Shaping a minibinder against an IS200/IS605 family transposase

The surface we are looking at is a helical face of an IS200/IS605 family transposase from Balneolaceae. It is rich in lysine and arginine, with small and aromatic side chains set between them, and a 64-residue minibinder lies across it.

The target sequence is: MEKTYSRIYIHFFFGTKNSQKLIKPEIEKRLWSYIGAIGKRMGVKPIAIGGHQDHLHLLLSVPPNLSVSFIMQKLKASSSKWMNDTFYQQPRKFRWQPGYYAFSVGYSQKQRVVDYIRNQKQRHKTISFEEECRMFLDRHQVELKKTQPVKMVEKTKTGT

The starting binder is: MEEEREELLEKLKDRANEIAKEKGIKGLAEFYKEIKNSKELSKEEKLRMKDAIRGEVHMLKEEQ

Here is the predicted structure of the unmutated complex.
Amino acid sequence: MEKTYSRIYIHFFFGTKNSQKLIKPEIEKRLWSYIGAIGKRMGVKPIAIGGHQDHLHLLLSVPPNLSVSFIMQKLKASSSKWMNDTFYQQPRKFRWQPGYYAFSVGYSQKQRVVDYIRNQKQRHKTISFEEECRMFLDRHQVELKKTQPVKMVEKTKTGT
Amino acid sequence: MEEEREELLEKLKDRANEIAKEKGIKGLAEFYKEIKNSKELSKEEKLRMKDAIRGEVHMLKEEQ
Repeated sequence: MEKTYSRIYIHFFFGTKNSQKLIKPEIEKRLWSYIGAIGKRMGVKPIAIGGHQDHLHLLLSVPPNLSVSFIMQKLKASSSKWMNDTFYQQPRKFRWQPGYYAFSVGYSQKQRVVDYIRNQKQRHKTISFEEECRMFLDRHQVELKKTQPVKMVEKTKTGT
Repeated sequence: MEEEREELLEKLKDRANEIAKEKGIKGLAEFYKEIKNSKELSKEEKLRMKDAIRGEVHMLKEEQ
């Protein structure tokens, strides 16, 4: 029997351009519903969507034939247009930041990430999205210092 | 119960996705009429379903 079996969970998050607090409480569940539908149409399963004012988090079950970059490009472009068409027509000021964060999530950690995403409002009473992002980079051992001594070489040349 | 309401909406969103696959925009328009006339959904829940259906329609139009 020749079947492909996969269970790929990815935790994505990104913020609004310039940290603008444009995802108001009365808007956010509508935005989540729109994003969820776009994802489902692509064959991506939204497990959890949450956020607070200037950012969102997604836990997605991703099919093996789609790249993370394609998923993010589609979700960000479609939702930005929808936000402007629906809530910010004059002027059309809603934009996402360039880029995003993406971290794999094991099946045994799925519910912990769901709970984390559902608790965004409480969490952000005391920390900013920027601080949250730094904590995730540190937790996942992402090297911010490209001079770390596996020879301290050239990967960091572009310096951006 | 809030959790039960979220489960109901998720099932309706899954149904909207299936209708989009099988019947396209015409089927979604018919489903939206059902949503609008529902006596079981709150006004906010109807708006969230409208937004989900708009997402399905957007994707279908891009595929054409």

The binder's first helix brings Glu10, Asp14 and Asn17 to target Lys40, and Lys13 to target Ser33. Its third helix runs from target Lys29 and Arg30, past Tyr34 and Trp82, to Ile38, Arg41 and Lys74.

All the structures and binding outcomes here come from computation, and none from experiment. Every change is made in the binder, and each mutant is compared with the best design so far, which we call the template.

1. The modeled complex suggests that Glu10→Asp + Lys36→Ile greatly loosens binding. In the template, Glu10 forms a salt bridge with target Lys40, while Lys36, on the second helix, has no lasting contact with the target. Aspartate keeps the charge but shortens the reach. The mutant has no reliable placement on the target, and we cannot tell which change is responsible.

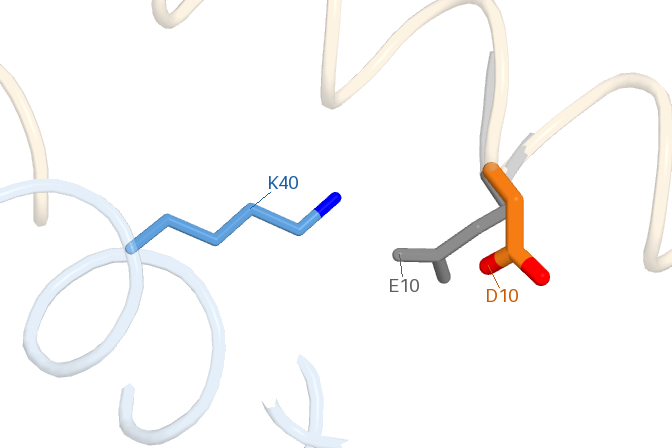
Glu10→Asp beside target Lys40, with the old side chain gray, the new one orange and target residues blue, as in all the close-ups. Here and below, any dashes link polar atoms that lie close in one sampled model; the text counts only contacts that most of the models share.

2. Predicted binding strength for Lys21→Gln is much higher than for the template. Lys21, on the first helix, only grazes target Arg41, whereas glutamine hydrogen-bonds to it. Elsewhere, binder Glu56 gains a salt bridge to that same arginine, and binder Arg48 settles against target Arg30. A neutral hydrogen-bond acceptor probably makes a better neighbor for arginine than another positive charge does. This mutant becomes the template.

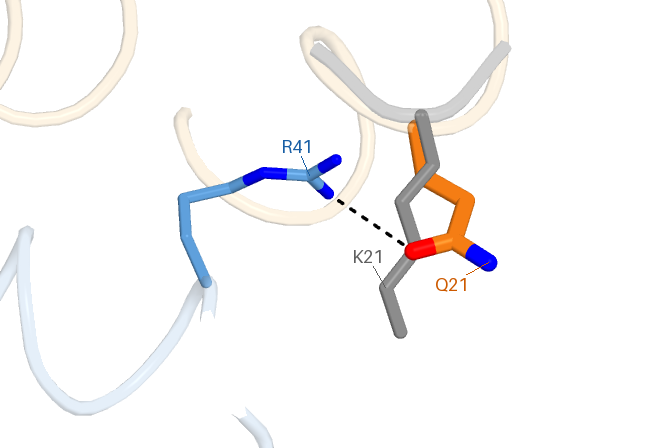
Lys21→Gln with target Arg41.

3. If the binder is given Arg48→Tyr + Arg54→Gln, it is predicted to bind far worse. Both positions are on the third helix: Arg48 lies against target Lys29 and Arg30, and Arg54 against target Tyr34. Removing positive charge looks attractive on such a basic surface, yet no dependable complex emerges. The tyrosine ring may be hard to accommodate, but this pair alone cannot show that.

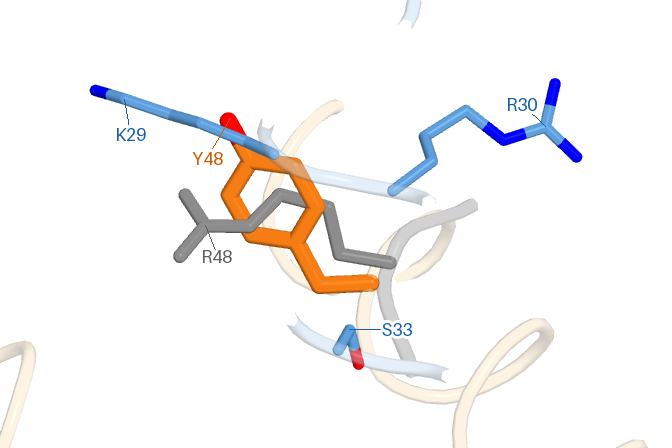
Arg48→Tyr with target Lys29, Arg30 and Ser33.

4. With Leu47→Phe + Glu56→His, the binder is expected to hold the target much more loosely. Leu47 rests on target Arg30, and Glu56 touches target Ala37 while pairing with Arg41. Both changes put rings where the helix already meets the target, so crowding is plausible. The mutant's position is too uncertain to check this, and we keep the template.

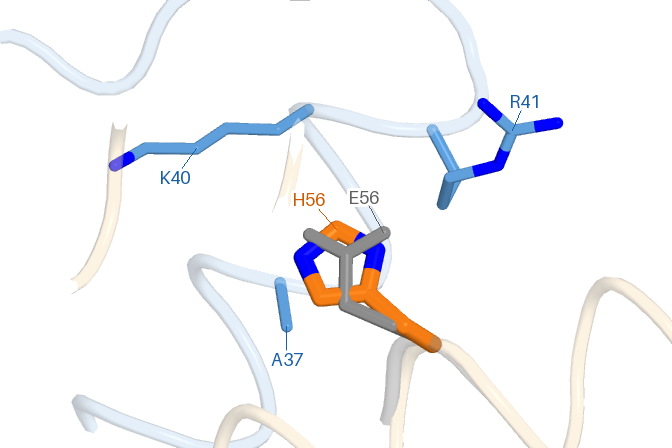
Glu56→His, overlaid on the template's pose, with target Ala37, Lys40 and Arg41.

5. Lys50→Tyr + Glu56→Gln leaves the predicted hold on the target tighter. Position 50, on the third helix, makes no regular target contact as either lysine or tyrosine. Gln56 still leans on target Arg41, but gives up the salt bridge and the contact with Ala37. These contacts do not explain the gain, and neither change can claim it alone. We carry both forward in the new template.

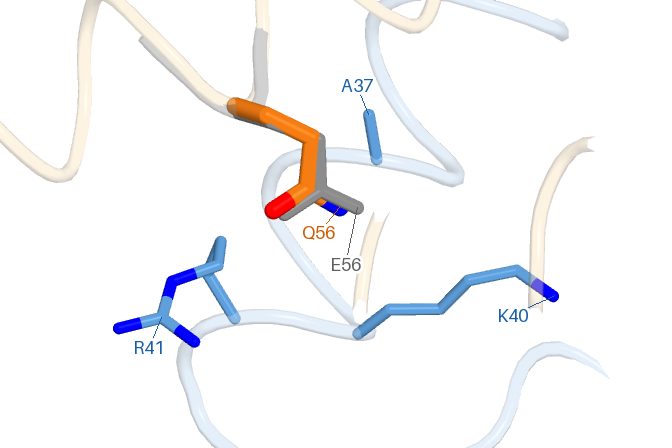
Glu56→Gln with target Ala37, Lys40 and Arg41.

6. Computationally, the binder carrying Asp51→Leu compares very unfavorably with the template. Asp51, on the third helix, sits against target Arg30 and Trp82 and forms a salt bridge with the arginine. Leucine is similar in size but cannot pair with a charge, and the mutant finds no convincing way to sit on the target. Since this is a single change, we can infer that the aspartate is an anchor.

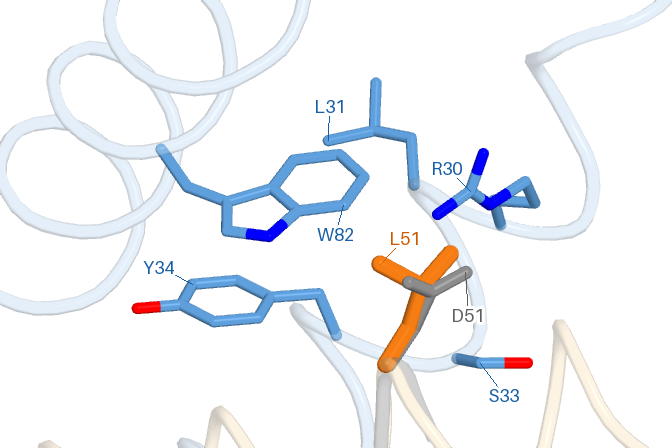
Asp51→Leu, overlaid on the template's pose, with target Arg30, Ser33, Tyr34 and Trp82.

7. The modeled complex suggests that Asn17→Lys + Arg54→Met sharply weakens binding. Asn17 lies against target Lys40, so a lysine here could set like charges side by side. At position 54, methionine removes a positive charge near target Arg30, but offers little hydrogen bonding beside Tyr34 and Trp82. Either change could matter, and there is no trustworthy arrangement of the complex to inspect.

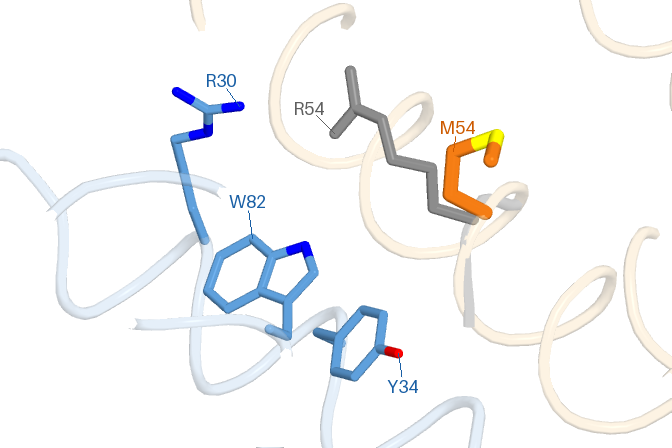
Arg54→Met, overlaid on the template's pose, with target Arg30, Tyr34 and Trp82.

8. Predicted binding strength for Asp14→Glu is about level with the template. Both acids form a salt bridge from the first helix to target Lys40. The long, flexible lysine can presumably meet either one, so the extra methylene brings no evident benefit. We stay with Asp14.

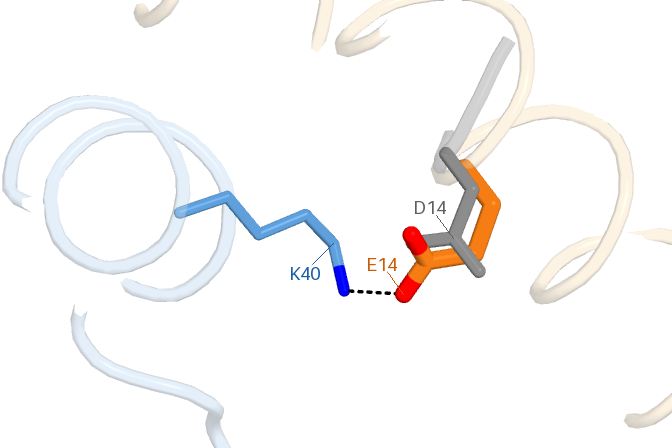
Asp14→Glu with target Lys40.

9. Given Glu10→Asp + Glu63→Gln, the binder is predicted to bind much worse. Asp10 retains the salt bridge to target Lys40. Near the end of the third helix, Gln63 loses the glutamate's salt bridge to target Arg41 and only brushes that residue. It is tempting to blame the lost charge pair, but notice that Asp10 also appears in the first mutant. A salt bridge can survive with poorer geometry, and this comparison does not separate the changes.

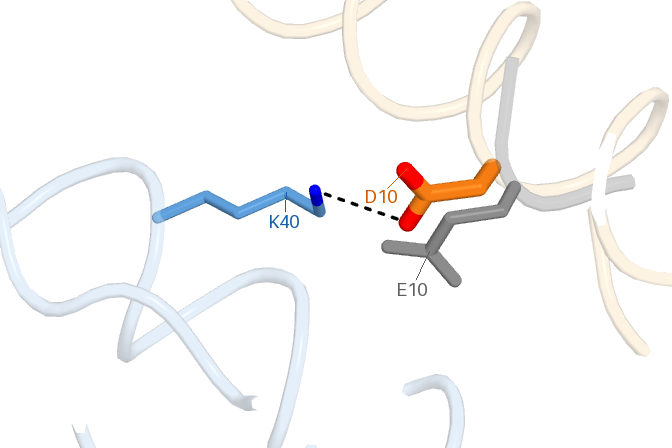
Glu10→Asp with target Lys40.

10. With Asn17→Gln + Asp51→Leu, the expected grip on the target is far looser. Glutamine lengthens the amide that rests on target Lys40, while leucine again removes the acid facing target Arg30. The placement of the binder becomes uncertain, just as with Leu51 alone. We therefore learn little about Gln17, except that it does not rescue the leucine.

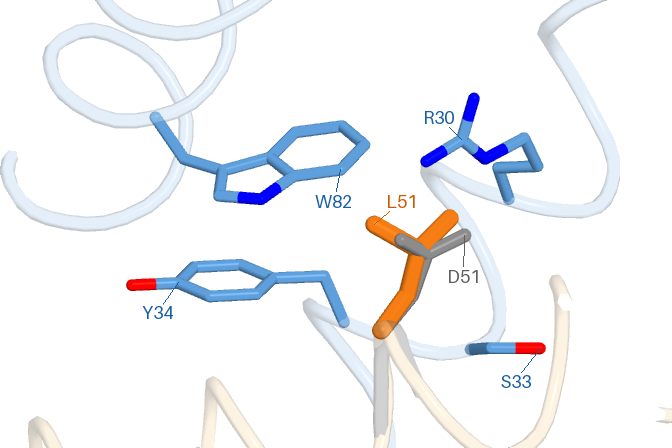
Asp51→Leu, overlaid on the template's pose, with target Arg30, Ser33, Tyr34 and Trp82.

11. Leu47→Ala leaves the computed hold on the target looser. Alanine still touches target Arg30, but with only a methyl group. An arginine has a hydrocarbon stretch beneath its charged tip, and leucine probably covers more of it. The contact persists with less surface behind it, and we retain Leu47.

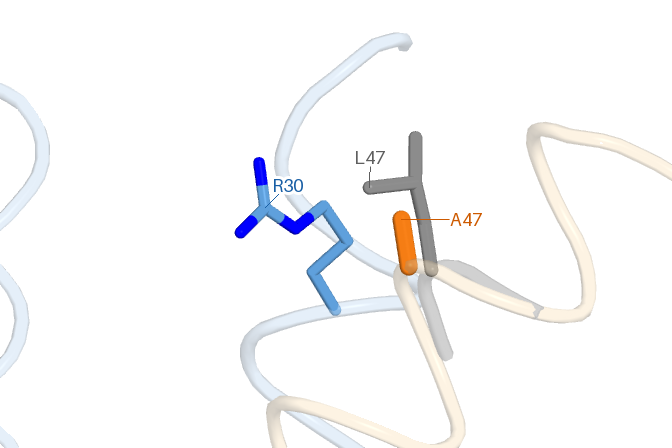
Leu47→Ala with target Arg30.

12. Computationally, the binder carrying Arg54→Gln compares favorably with the template. Arg54 rests on target Tyr34 but brings its charge close to target Arg30. Glutamine keeps the tyrosine contact, removes that likely repulsion and hydrogen-bonds to target Trp82, whose ring NH is a natural partner for an amide oxygen. This mutant becomes the template. It also points to Tyr48 as the likelier problem in the third mutant, although the background has since changed.

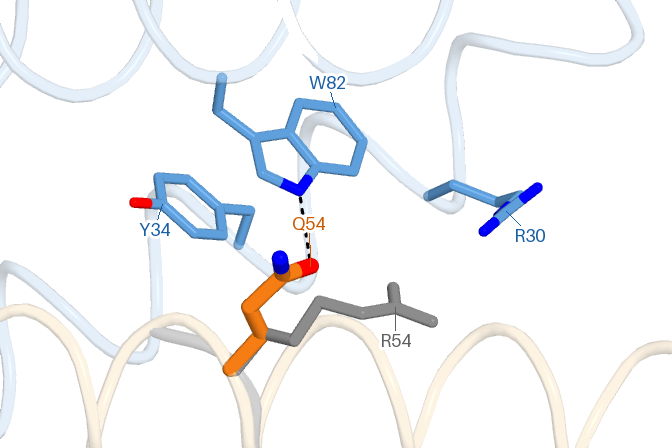
Arg54→Gln with target Arg30, Tyr34 and Trp82.

13. The modeled complex suggests that Glu63→Lys makes little difference to binding. The salt bridge to target Arg41 disappears, and the lysine keeps no regular contact with the target. Meanwhile, binder Asn17 gains a hydrogen bond to Arg41, which may compensate. Even a charge reversal is tolerated near this helix end, but the template keeps Glu63.

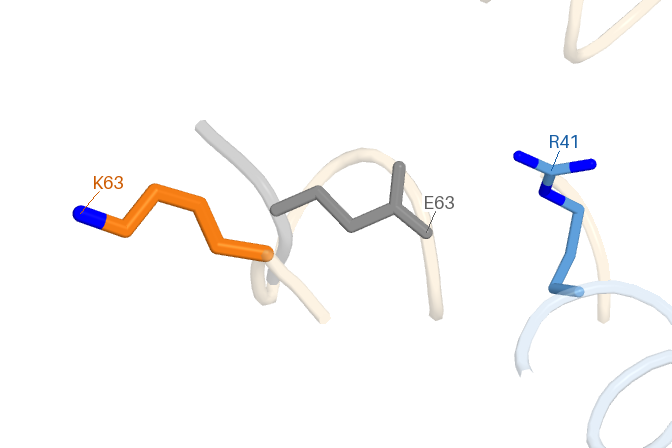
Glu63→Lys with target Arg41.

14. Predicted binding strength for Glu2→Lys + Glu63→Gln is roughly that of the template. Glu2, at the start of the first helix, skims target Lys29, and Lys2 puts a like charge near it. Gln63 gives up the salt bridge to target Arg41, and binder Asn17 again picks up a hydrogen bond there. We adopt neither change, but the tolerance at position 63 shifts suspicion toward Asp10 in the ninth mutant.

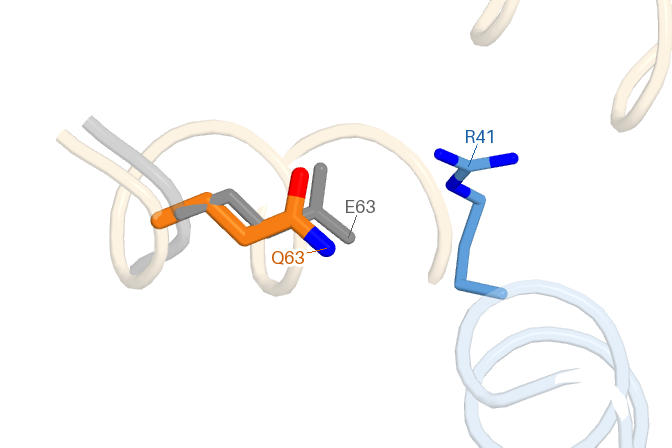
Glu63→Gln with target Arg41.

15. If the binder is given Glu2→Asn + Ala52→Val, it is expected to bind far worse. Glu2 has only a glancing contact with target Lys29, while Ala52, on the third helix, lightly touches target Ser33 and Ala37. No credible docking emerges for the mutant. Since position 2 has tolerated lysine, valine is the stronger suspect: its branched side chain needs more room and suits a helix less well.

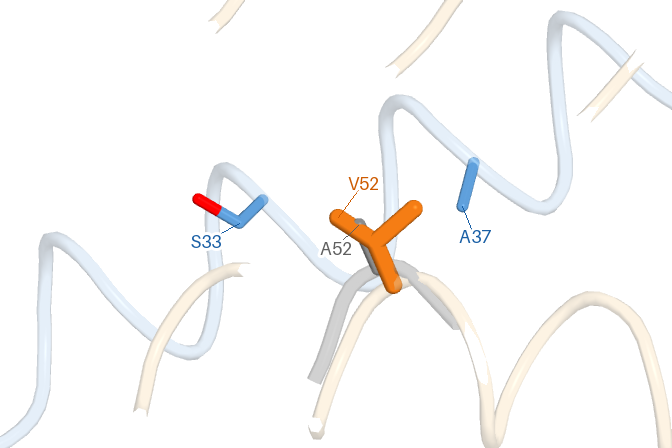
Ala52→Val with target Ser33 and Ala37.

16. With Glu6→Trp + Arg48→Ala, the binder is predicted to hold the target more loosely. On the first helix, Trp6 trades a faint contact with target Lys29 for faint ones with target Ile47 and Arg118. Ala48 leaves target Lys29 and Arg30 and just reaches Ser33. Binder Glu3 and Glu44 gain salt bridges to target Arg118 and Lys29, respectively, and binder Lys13 meets target Lys40, but Gln54 loses its hydrogen bond to target Trp82. The binder seems to shift, and the new contacts apparently fail to repay the losses.

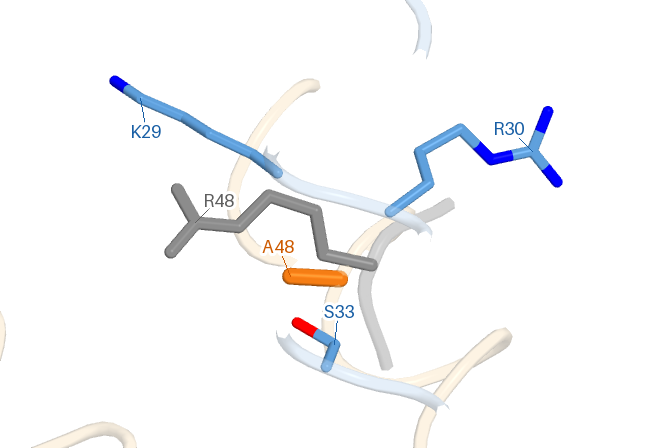
Arg48→Ala with target Lys29, Arg30 and Ser33.

17. Arg48→Gln leaves the predicted hold on the target about as it was. Glutamine stays against target Lys29 and removes the like charge beside it, but loses the contact with target Arg30. Reduced repulsion and reduced packing may roughly cancel. Arg48 remains in the template.

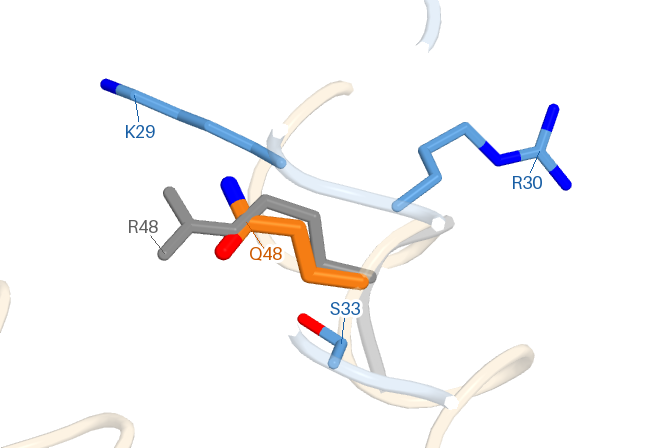
Arg48→Gln with target Lys29, Arg30 and Ser33.

18. Computationally, the binder carrying Asn17→Leu + Ala52→Pro compares very unfavorably with the template. Leucine replaces the polar amide against target Lys40. Proline, facing target Ser33 and Ala37, removes a backbone hydrogen-bond donor from the middle of the third helix and could kink it. That is a plausible cause, but the complex cannot be placed with confidence and neither change is isolated.

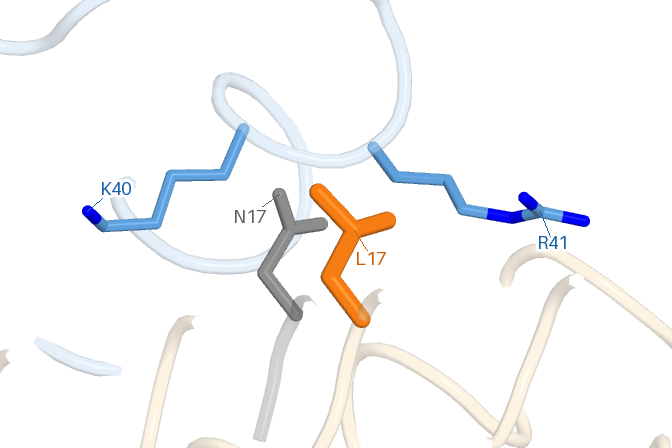
Asn17→Leu with target Lys40 and Arg41.

The best design overall is the twelfth mutant, which carries Lys21→Gln + Lys50→Tyr + Arg54→Gln + Glu56→Gln. Its interface is modeled with confidence, and it is predicted to bind far better than the starting binder.

Its sequence is: MEEEREELLEKLKDRANEIAQEKGIKGLAEFYKEIKNSKELSKEEKLRMYDAIQGQVHMLKEEQ

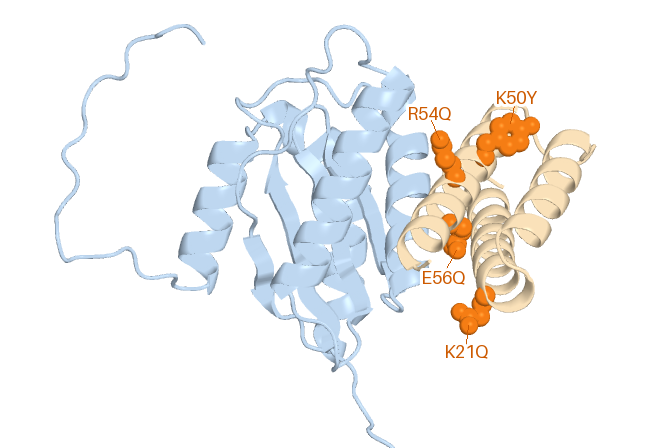
The whole final complex, with the target pale blue, the binder pale orange and the side chains that differ from the start as orange spheres.

So what does this target want from a binder? The predictions favor acids and neutral amides facing its basic residues. Around target Arg30, they favor Asp51 for charge pairing and Leu47 for nonpolar cover. Gln21 suits target Arg41, and Gln54 suits target Tyr34 and Trp82; each replaces a positive charge with a hydrogen-bonding amide. Target Lys40 is served by Glu10, either acid at position 14, and Asn17, although positions 10 and 17 are never changed alone. Tyr50 and Gln56 are favored as a pair, for reasons that remain unclear.

The rest of the modeled interface includes Lys13 at target Ser33, Ala20 at Arg41, His58 at Ile38 and Ser78, Met59 at Ile38 and Arg41, and Glu62 at Lys74, all untested by mutation. There is some freedom at position 63, where the salt bridge appears dispensable, and at position 48, where glutamine does about as well as arginine.

The predictions argue most directly against putting leucine at position 51, shrinking Leu47, or keeping the original positive charges at 21 and 54. More tentatively, because the evidence comes from paired changes, they argue against shortening Glu10, replacing Asn17, placing rings at 47, 48 or 56, and putting valine or proline in place of the small, helix-friendly Ala52.